# Reading a Nanobody Interface, One Mutation at a Time

The target is a putative Se/S carrier protein-like domain-containing protein from Treponema, and the binder is a nanobody.

Target sequence: MKEYLITFHTHYDSLVCMRAVNKTDNAKTGELTAKLVPVPRSVSSSCGTALKLIFKEGLAFDKDYFSQFDYDAFYYLSEDGKYVEV

Starting binder sequence: EVQLVESGGGLVQAGGSLRLSCAASGFSVSINSMYWYRQAPGKEREWVAAIFRDGSTSYADSVKGRFTISRDNSKNTVYLQMNSLKPEDTAVYYCNVYLENEDGDVDEYWGQGTQVTVSS

Predicted structure:
């Protein structure tokens, strides 16, 4: 499983992104999970809400899909449990 | 009442240009992110362009360099200038907005769409 985290400028932006992602075929089949979570403290860019994305094995991540959303930053969760900006 | 009304679609030859308009009412385009989507027959609706609240823009890779999204706040209208049109741009084009509601969530609004047909 691959995990990503998206931070946003406002809570509104996080809701828009989550709503759109949850309408995709991959989310409807459960191959992609999108949930709002508190911004982790190790990610110091904001105090607020982030979107956690979990991709099942074999599902390709397409960062360009997310260009439609007004996000702040994108992070990959590394094997050692650290968020690395991508 | 929130309304989005697209116009400006039509039949155009490949290499041609069209400008689509999305007239908005019931909210302000100046303080909300606005989007263009399109849907070709038998395909899923796909994102085309966005203009964010700060005026910055973003485009799908398939239209970068050919399409320009803009807005005119005095007319409460969003535009999509489409240049160098290709047959694969043939679709119904929709404008879209998400608005905050009383429950702390967002509601999604769509226009009825405008048909663009690009012939070879």
């Amino acid at each position: 499983m691959k995990e990503y985290l998206i931070t946003f400028h406002t809570h509104y932006d996080s809701l828009v992104c989550m709503r759109a992602v949850n309408k995709t075929d991959n989310a409807k089949t459960g191959e992609l999970t999108a949930k709002l979570v508190p911004v982790p403290r190790s990610v110091s860019s904001s105090c607020g809400t982030a979107l956690k994305l979990i991709f099942k094995e074999g599902l390709a991540f397409d960062k360009d899909y997310f260009s439609q959303f007004d996000y702040d930053a994108f992070y990959y969760l590394s094997e050692d449990g650290k968020y690395v900006e991508v | 009442e929130v309304q989005l009304v697209e116009s400006g679609g039509g039949l155009v030859q490949a290499g041609g240009s069209l400008r689509l308009s999305c007239a908005a009412s019931g909210f302000s385009v100046s303080i909300n992110s606005m989007y263009w989507y399109r849907q070709a027959p038998g395909k899923e609706r796909e994102w085309v362009a966005a203009i964010f609240r700060d005026g910055s823009t973003s485009y799908a890779d398939s239209v970068k360099g050919r399409f320009t999204i803009s807005r005119d706040n005095s007319k409460n209208t969003v535009y999509l200038q489409m240049n160098s049109l290709k047959p694969e741009d043939t679709a119904v084009y929709y404008c879209n907005v998400y608005l905050e509601n009383e429950d702390g969530d967002v509601d999604e609004y769509w226009g009825q769409g405008t048909q663009v047909t690009v012939s070879s």

Residues are numbered sequentially along each chain as shown. Structures and outcomes alike are computed, not measured: each mutation's effect is inferred from how convincing its modelled complex looks, and whether any of these designs really binds is unknown.

## 1. p.Arg53Ile

Our first entry is p.Arg53Ile, binder against the target: a large predicted regression from the running best, which for now is the starting design. Arg53 sits in CDR2. In the model it hydrogen-bonds to the target's Thr10, lies against Tyr12 and forms a salt bridge with Asp13. For the isoleucine variant the model settles on no reliable placement, so we cannot read new contacts. Isoleucine has no charge to offer Asp13, and that loss probably matters. Arg53 stays.

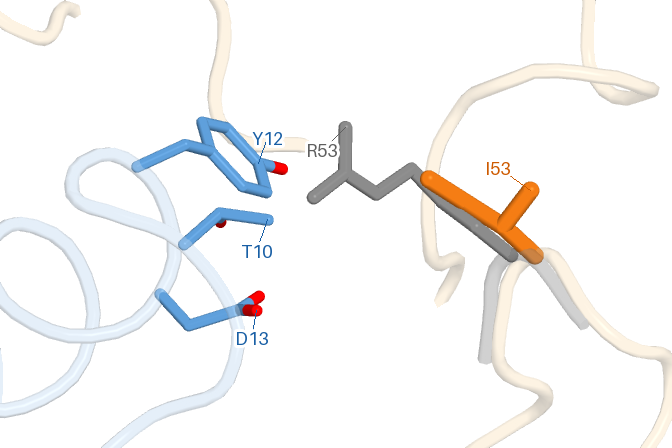
Close-up of p.Arg53Ile, laid onto the earlier design's pose, with the old side chain gray, the new one orange and the target's Thr10, Tyr12 and Asp13 blue. The close-ups each come from a single predicted structure, whose polar contacts are dashed; the text goes by what most predictions agree on, which may be fewer bonds.

## 2. p.Asp105Ser/Asp107Glu

Under p.Asp105Ser/Asp107Glu, the interface with the target is predicted to become weaker. Both residues are in CDR3, and both start at the margins: Asp105 only grazes the target's Leu15, and Asp107 only grazes Arg19. The variant has no dependable modelled pose, so its own contacts remain unknown. Such light touches don't explain the result, and with two mutations made together we cannot say which one is responsible. The running best is unchanged.

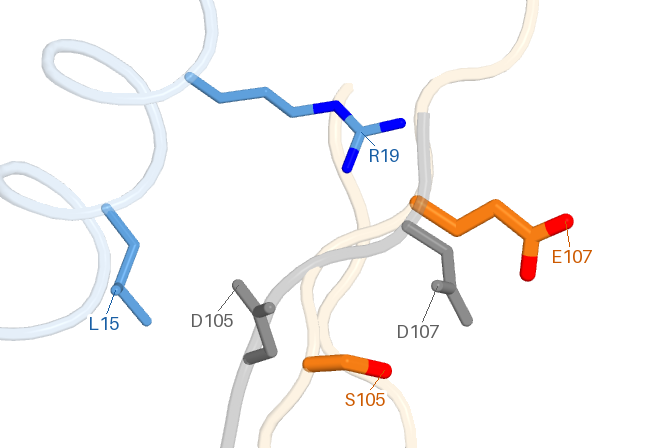
Close-up of p.Asp105Ser/Asp107Glu, with the target's Leu15 and Arg19.

## 3. p.Phe52Lys

The p.Phe52Lys variant is predicted to lose affinity for the target, and by a large margin. Phe52, in CDR2, rests against the target's loop residues Phe69 and Asp70 and the neighbouring Gln68. Lysine swaps an aromatic ring for a flexible, positively charged chain. The likely cost is the ring's packing, notably against Phe69. Asp70 might have welcomed a positive charge, but the model gives no trustworthy pose in which to look for that contact. Phenylalanine stays at 52.

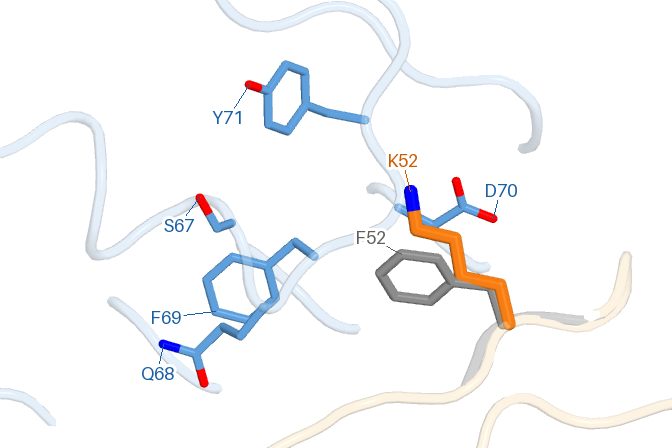
Close-up of p.Phe52Lys, laid onto the earlier design's pose, with the target's Ser67, Gln68, Phe69, Asp70 and Tyr71.

## 4. p.Tyr98Trp

It is p.Tyr98Trp whose consequences for binding are reported here: predicted binding improves, and by a lot. Tyr98 is in CDR3, where its backbone hydrogen-bonds to the target's Tyr12 and its side chain packs against Tyr12, Val16 and Arg19. Tryptophan keeps the backbone bond and now covers Val16, Arg19 and Ala20. Nearby, the binder's Val106 gains packing on Val16 and Arg19 while giving up a backbone hydrogen bond to Arg19. The larger aromatic surface probably suits this helical patch better. Trp98 is carried forward into the new running best.

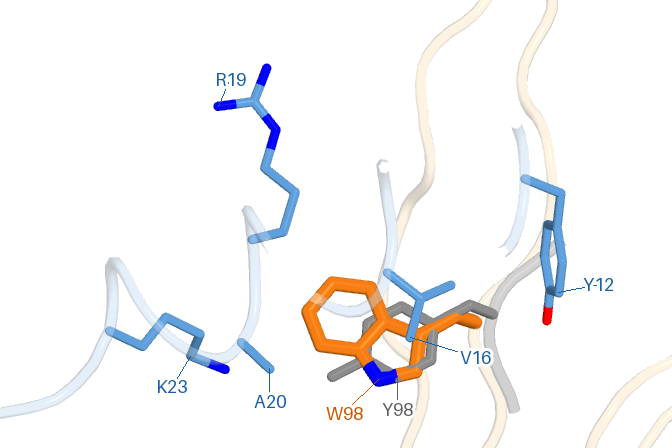
Close-up of p.Tyr98Trp, with the target's Tyr12, Val16, Arg19, Ala20 and Lys23.

## 5. p.Trp98Ala/Val106Ile

Next entry, p.Trp98Ala/Val106Ile, binder against the target: a large predicted regression from the running best. Both positions are in CDR3. Trp98 covers the target's Val16, Arg19 and Ala20, while Val106 packs on Tyr12, Leu15, Val16 and Arg19. No confident arrangement emerges for the double variant. Alanine removes nearly all of the tryptophan's bulk, which is a plausible cause, but isoleucine arrives at the same moment and its share cannot be separated. Neither mutation is kept.

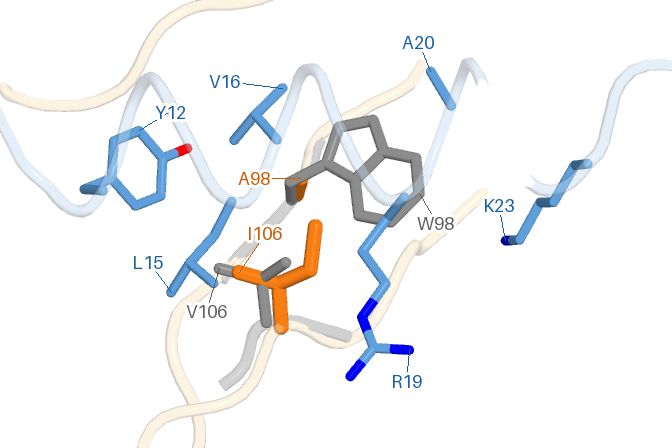
Close-up of p.Trp98Ala/Val106Ile, with the target's Tyr12, Leu15, Val16, Arg19, Ala20 and Lys23.

## 6. p.Asn32Tyr

Under p.Asn32Tyr, the interface with the target is predicted to become stronger. Residue 32 lies in CDR1. As asparagine it makes only glancing contact with the target's Tyr12; as tyrosine it packs against that same residue. The inference is simple: a small polar side chain gives way to a large aromatic one, which has more surface to lay against another aromatic. Tyr32 joins Trp98 in the running best.

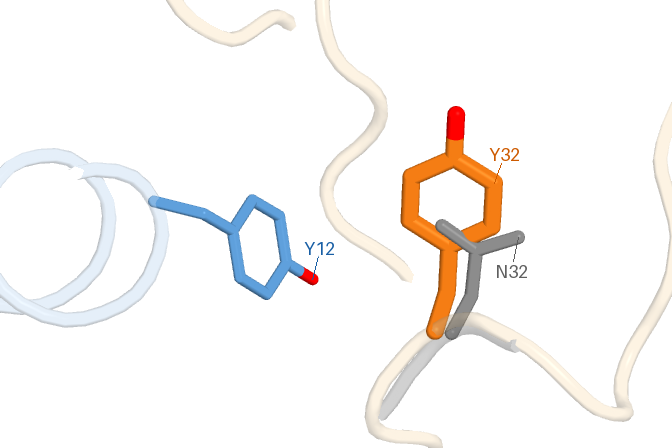
Close-up of p.Asn32Tyr, with the target's Tyr12.

## 7. p.Gly104Lys

The p.Gly104Lys variant is predicted to keep the affinity of the running best. Gly104 is in CDR3, at the edge of the contact area, where it just brushes the target's Leu15. The lysine that replaces it does no more than that, despite its length and its charge. A side chain that finds no real partner probably has little to add or to spoil. The change is not adopted, and glycine remains.

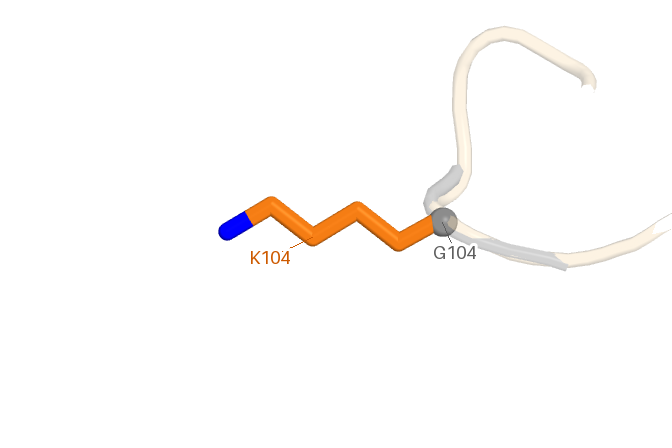
Close-up of p.Gly104Lys, where no target residue is close enough to be drawn.

## 8. p.Val106Asp

It is p.Val106Asp whose consequences for binding are reported here: predicted binding worsens severely. In the running best, Val106 of CDR3 is surrounded by the target's Tyr12, Leu15, Val16 and Arg19. The aspartate variant yields no pose we can rely on. A likely reason is polarity: a charged side chain is a poor match for Leu15 and Val16, which offer it only greasy surface. Valine stays.

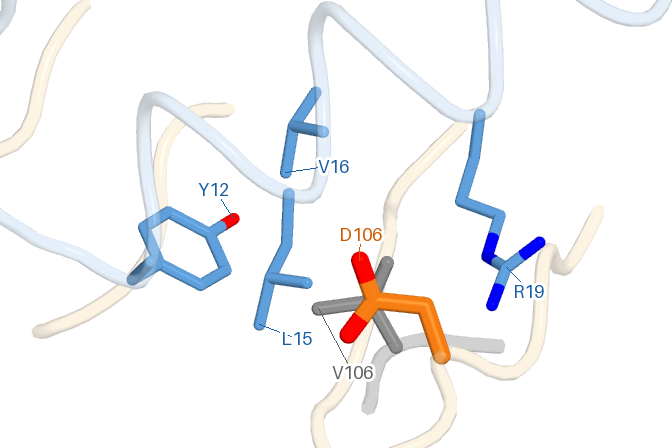
Close-up of p.Val106Asp, laid onto the earlier design's pose, with the target's Tyr12, Leu15, Val16 and Arg19.

## 9. p.Phe52Leu/Asp105Gly

Another entry, p.Phe52Leu/Asp105Gly, binder against the target: a large predicted regression from the running best. In CDR2, Phe52 packs on the target's Gln68, Phe69 and Asp70; Leu52 keeps only Asp70. In CDR3, Asp105 holds a salt bridge with Arg19 in the running best, and Gly105 merely skims Leu15. Val106 regains a backbone hydrogen bond to Arg19 but no longer packs on it, and the binder's Asp54 no longer sits close to the like-charged Asp70. Lost aromatic packing and a lost charge pair both fit the result, and nothing here separates them. Both original residues stay.

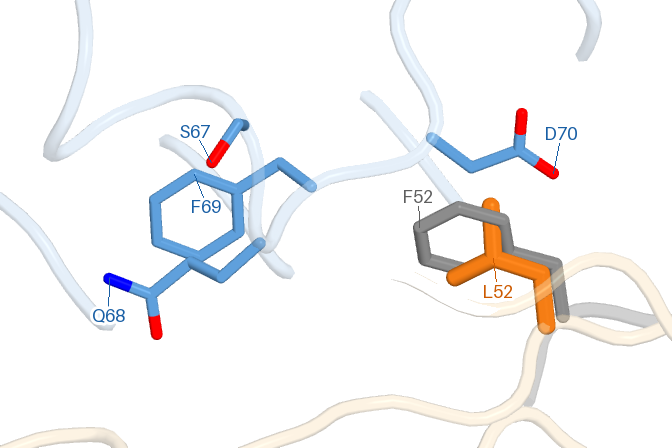
Close-up of the p.Phe52Leu part of the double variant, with the target's Ser67, Gln68, Phe69 and Asp70.

## 10. p.Trp98Phe

Under p.Trp98Phe, the interface with the target is predicted to become much weaker. Phenylalanine is still aromatic, and its backbone still hydrogen-bonds to the target's Tyr12. What shrinks is the packing: Trp98 covers Val16, Arg19 and Ala20, and Phe98 reaches only Val16. So aromatic character alone does not seem to be enough at this position, and size probably counts too. Trp98 remains.

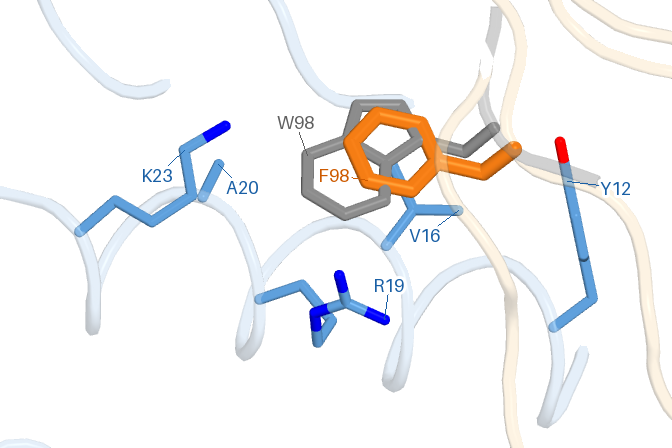
Close-up of p.Trp98Phe, with the target's Tyr12, Val16, Arg19, Ala20 and Lys23.

## 11. p.Glu108Gln

The p.Glu108Gln variant is predicted to keep the affinity of the running best. Glu108, late in CDR3, makes a salt bridge with the target's Lys23. Glutamine is nearly the same size but uncharged, and it hardly meets that lysine. The bridge is gone, yet the prediction does not move, which suggests that it contributes little in this particular design. Glutamate is retained.

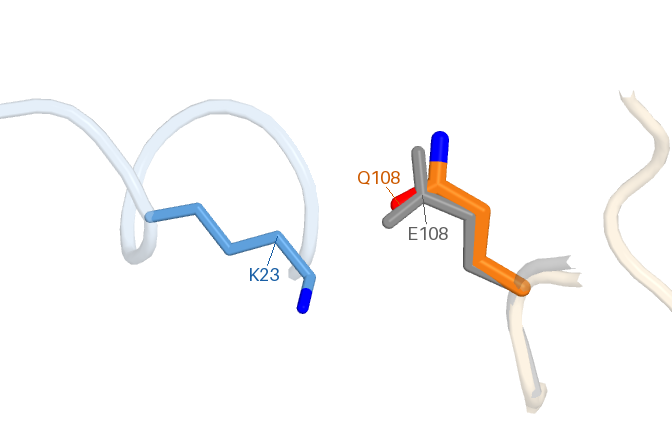
Close-up of p.Glu108Gln, with the target's Lys23.

## 12. p.Phe52Lys/Glu108Asp

It is p.Phe52Lys/Glu108Asp whose consequences for binding are reported here: predicted binding improves. This time Lys52 has a readable pose. Its side chain hydrogen-bonds to the backbone of the target's Ser67 and Phe69 and packs on Asp70, in place of the phenylalanine's packing on Gln68, Phe69 and Asp70. Asp108 keeps the salt bridge with Lys23.

Other contacts shift too. The binder's Tyr35 now packs on Gln68, and Glu44 hydrogen-bonds to the backbone of Asp25 and packs on it. Arg53 loses its contacts with Thr10 and Tyr12, and Asp54 moves out of Asp70's reach. Lysine's new polar contacts may help, but p.Phe52Lys alone fared badly in the starting design, and p.Glu108Asp has no solo test. The credit stays with the pair, and both mutations are carried forward.

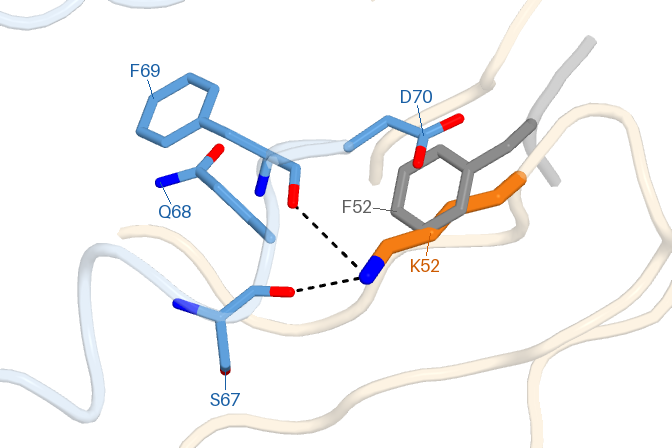
Close-up of the p.Phe52Lys part of the double variant, with the target's Ser67, Gln68, Phe69 and Asp70.

## 13. p.Asp108Asn

Entry p.Asp108Asn, binder against the target: a large predicted regression from the running best. Asparagine matches aspartate closely in size but carries no charge. The salt bridge with the target's Lys23 disappears, leaving a passing touch. Losing that charge pair is the natural suspect. Yet p.Glu108Gln gave up the same bridge earlier at no predicted cost, and the contacts don't tell us why the two cases differ. Asp108 stays.

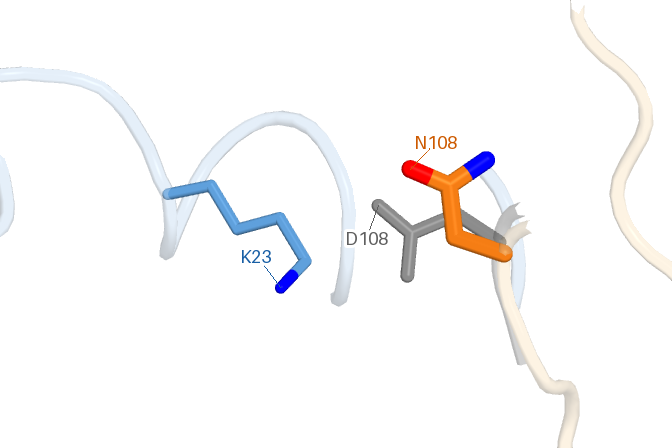
Close-up of p.Asp108Asn, with the target's Lys23.

## 14. p.Glu100Arg

Under p.Glu100Arg, the interface with the target is predicted to become neither stronger nor weaker. Residue 100 is in CDR3 and packs on the target's Tyr12. Arginine reverses the charge and still packs there. Since the partner is an uncharged aromatic residue, the sign of the charge probably matters little. Glutamate remains in the running best.

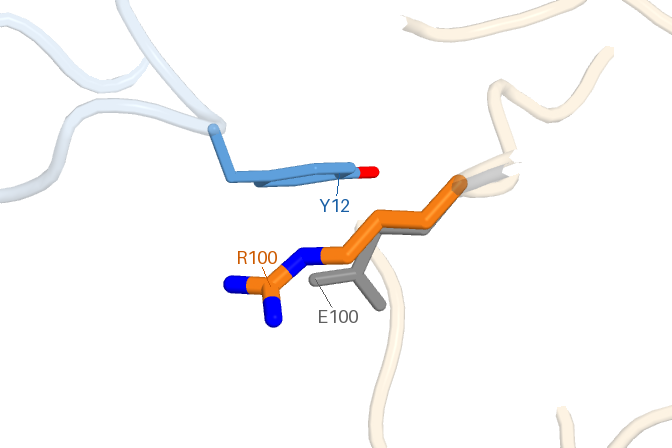
Close-up of p.Glu100Arg, with the target's Tyr12.

## 15. p.Tyr32Phe/Arg53Pro

The p.Tyr32Phe/Arg53Pro variant is predicted to lose a great deal of affinity for the target. In CDR1, Phe32 still packs on the target's Tyr12. In CDR2, proline ends the salt bridge between Arg53 and Asp13 and finds no lasting contact of its own. Next door, Lys52 loses its hydrogen bonds to the backbone of Ser67 and Phe69. The lost charge at 53 is the likelier culprit, in keeping with p.Arg53Ile, though the pair was not split. Tyr32 and Arg53 both stay.

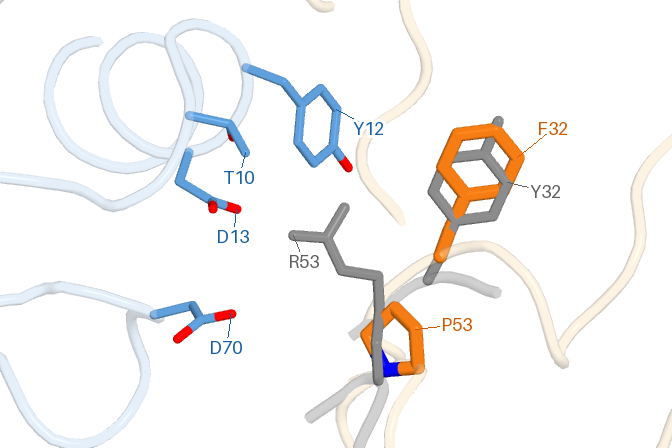
Close-up of p.Tyr32Phe/Arg53Pro, with the target's Thr10, Tyr12, Asp13 and Asp70.

## 16. p.Asp105Glu

It is p.Asp105Glu whose consequences for binding are reported here: predicted binding worsens. The negative charge is kept on a slightly longer side chain, yet the salt bridge from CDR3 to the target's Arg19 is lost, and Glu105 only skims Leu15. Val106 gains a backbone hydrogen bond to Arg19, which evidently does not compensate. Side-chain length, as well as charge, seems to matter here. Asp105 stays.

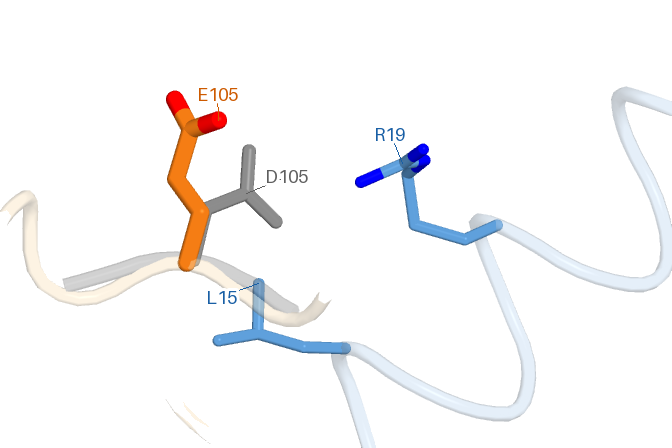
Close-up of p.Asp105Glu, with the target's Leu15 and Arg19.

## 17. p.Met34Leu

Entry p.Met34Leu, binder against the target: no predicted change from the running best. Residue 34 belongs to CDR1 but has no stable contact with the target, either as methionine or as leucine. Exchanging one hydrophobic side chain for another, away from the partner, would be expected to matter little. Methionine is kept.

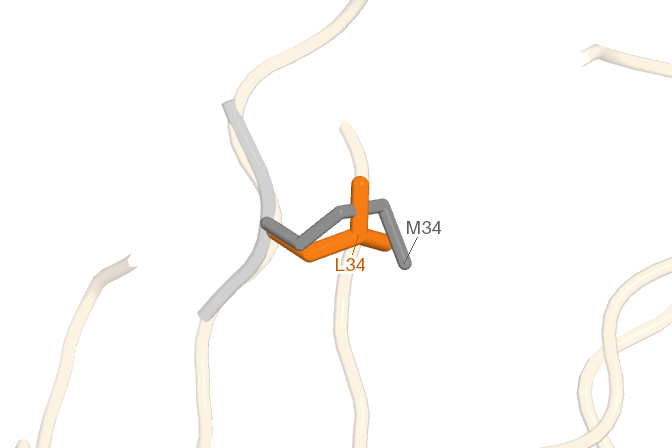
Close-up of p.Met34Leu, where no target residue is close enough to be drawn.

## The best design

The overall best is the variant that came out of p.Phe52Lys/Glu108Asp. It carries Tyr32, Lys52, Trp98 and Asp108, and is predicted to bind far better than the starting design.

Best binder sequence: EVQLVESGGGLVQAGGSLRLSCAASGFSVSIYSMYWYRQAPGKEREWVAAIKRDGSTSYADSVKGRFTISRDNSKNTVYLQMNSLKPEDTAVYYCNVWLENEDGDVDDYWGQGTQVTVSS

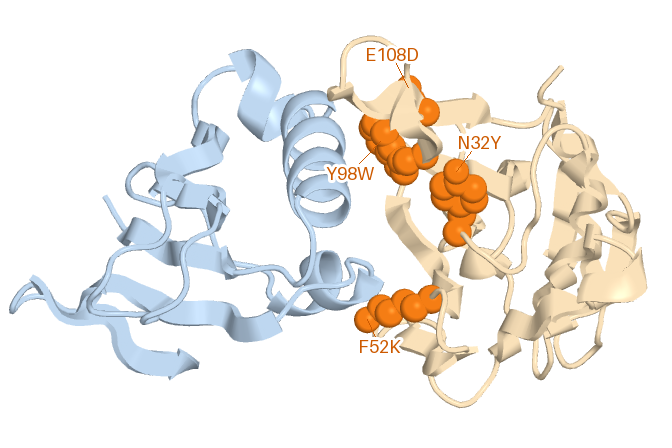
The whole final complex, with the target pale blue, the binder pale orange and the side chains that differ from the start shown as orange spheres.

## What this target wants from a binder

The predictions favor a large aromatic at 98, set against the target's Val16, Arg19 and Ala20. Tryptophan does better than tyrosine, and phenylalanine falls well short of tryptophan. Beside it, 106 favors a compact hydrophobic residue: valine serves, aspartate does not, and isoleucine was never tried alone. At 32, tyrosine is favored over asparagine for packing on Tyr12; phenylalanine keeps that contact, but its own effect is unknown.

Charge matters around this core. Arginine at 53, facing Asp13, looks important, since both variants without it do badly, one of them with a second mutation. Aspartate at 105, facing Arg19, is favored over glutamate; serine and glycine appeared only in losing pairs.

Two positions depend on context. Lysine at 52 is favored alongside Asp108 in the improved design, but not alone in the starting one. At 108, facing Lys23, an acid is the safer choice: glutamine was tolerated in place of glutamate, but asparagine was not in place of aspartate.

Positions 34, 100 and 104 tolerate the single swaps tried, so they offer freedom more than gain. What to avoid, on these predictions, is shrinking the aromatic at 98, putting a charge at 106, or giving up the arginine at 53.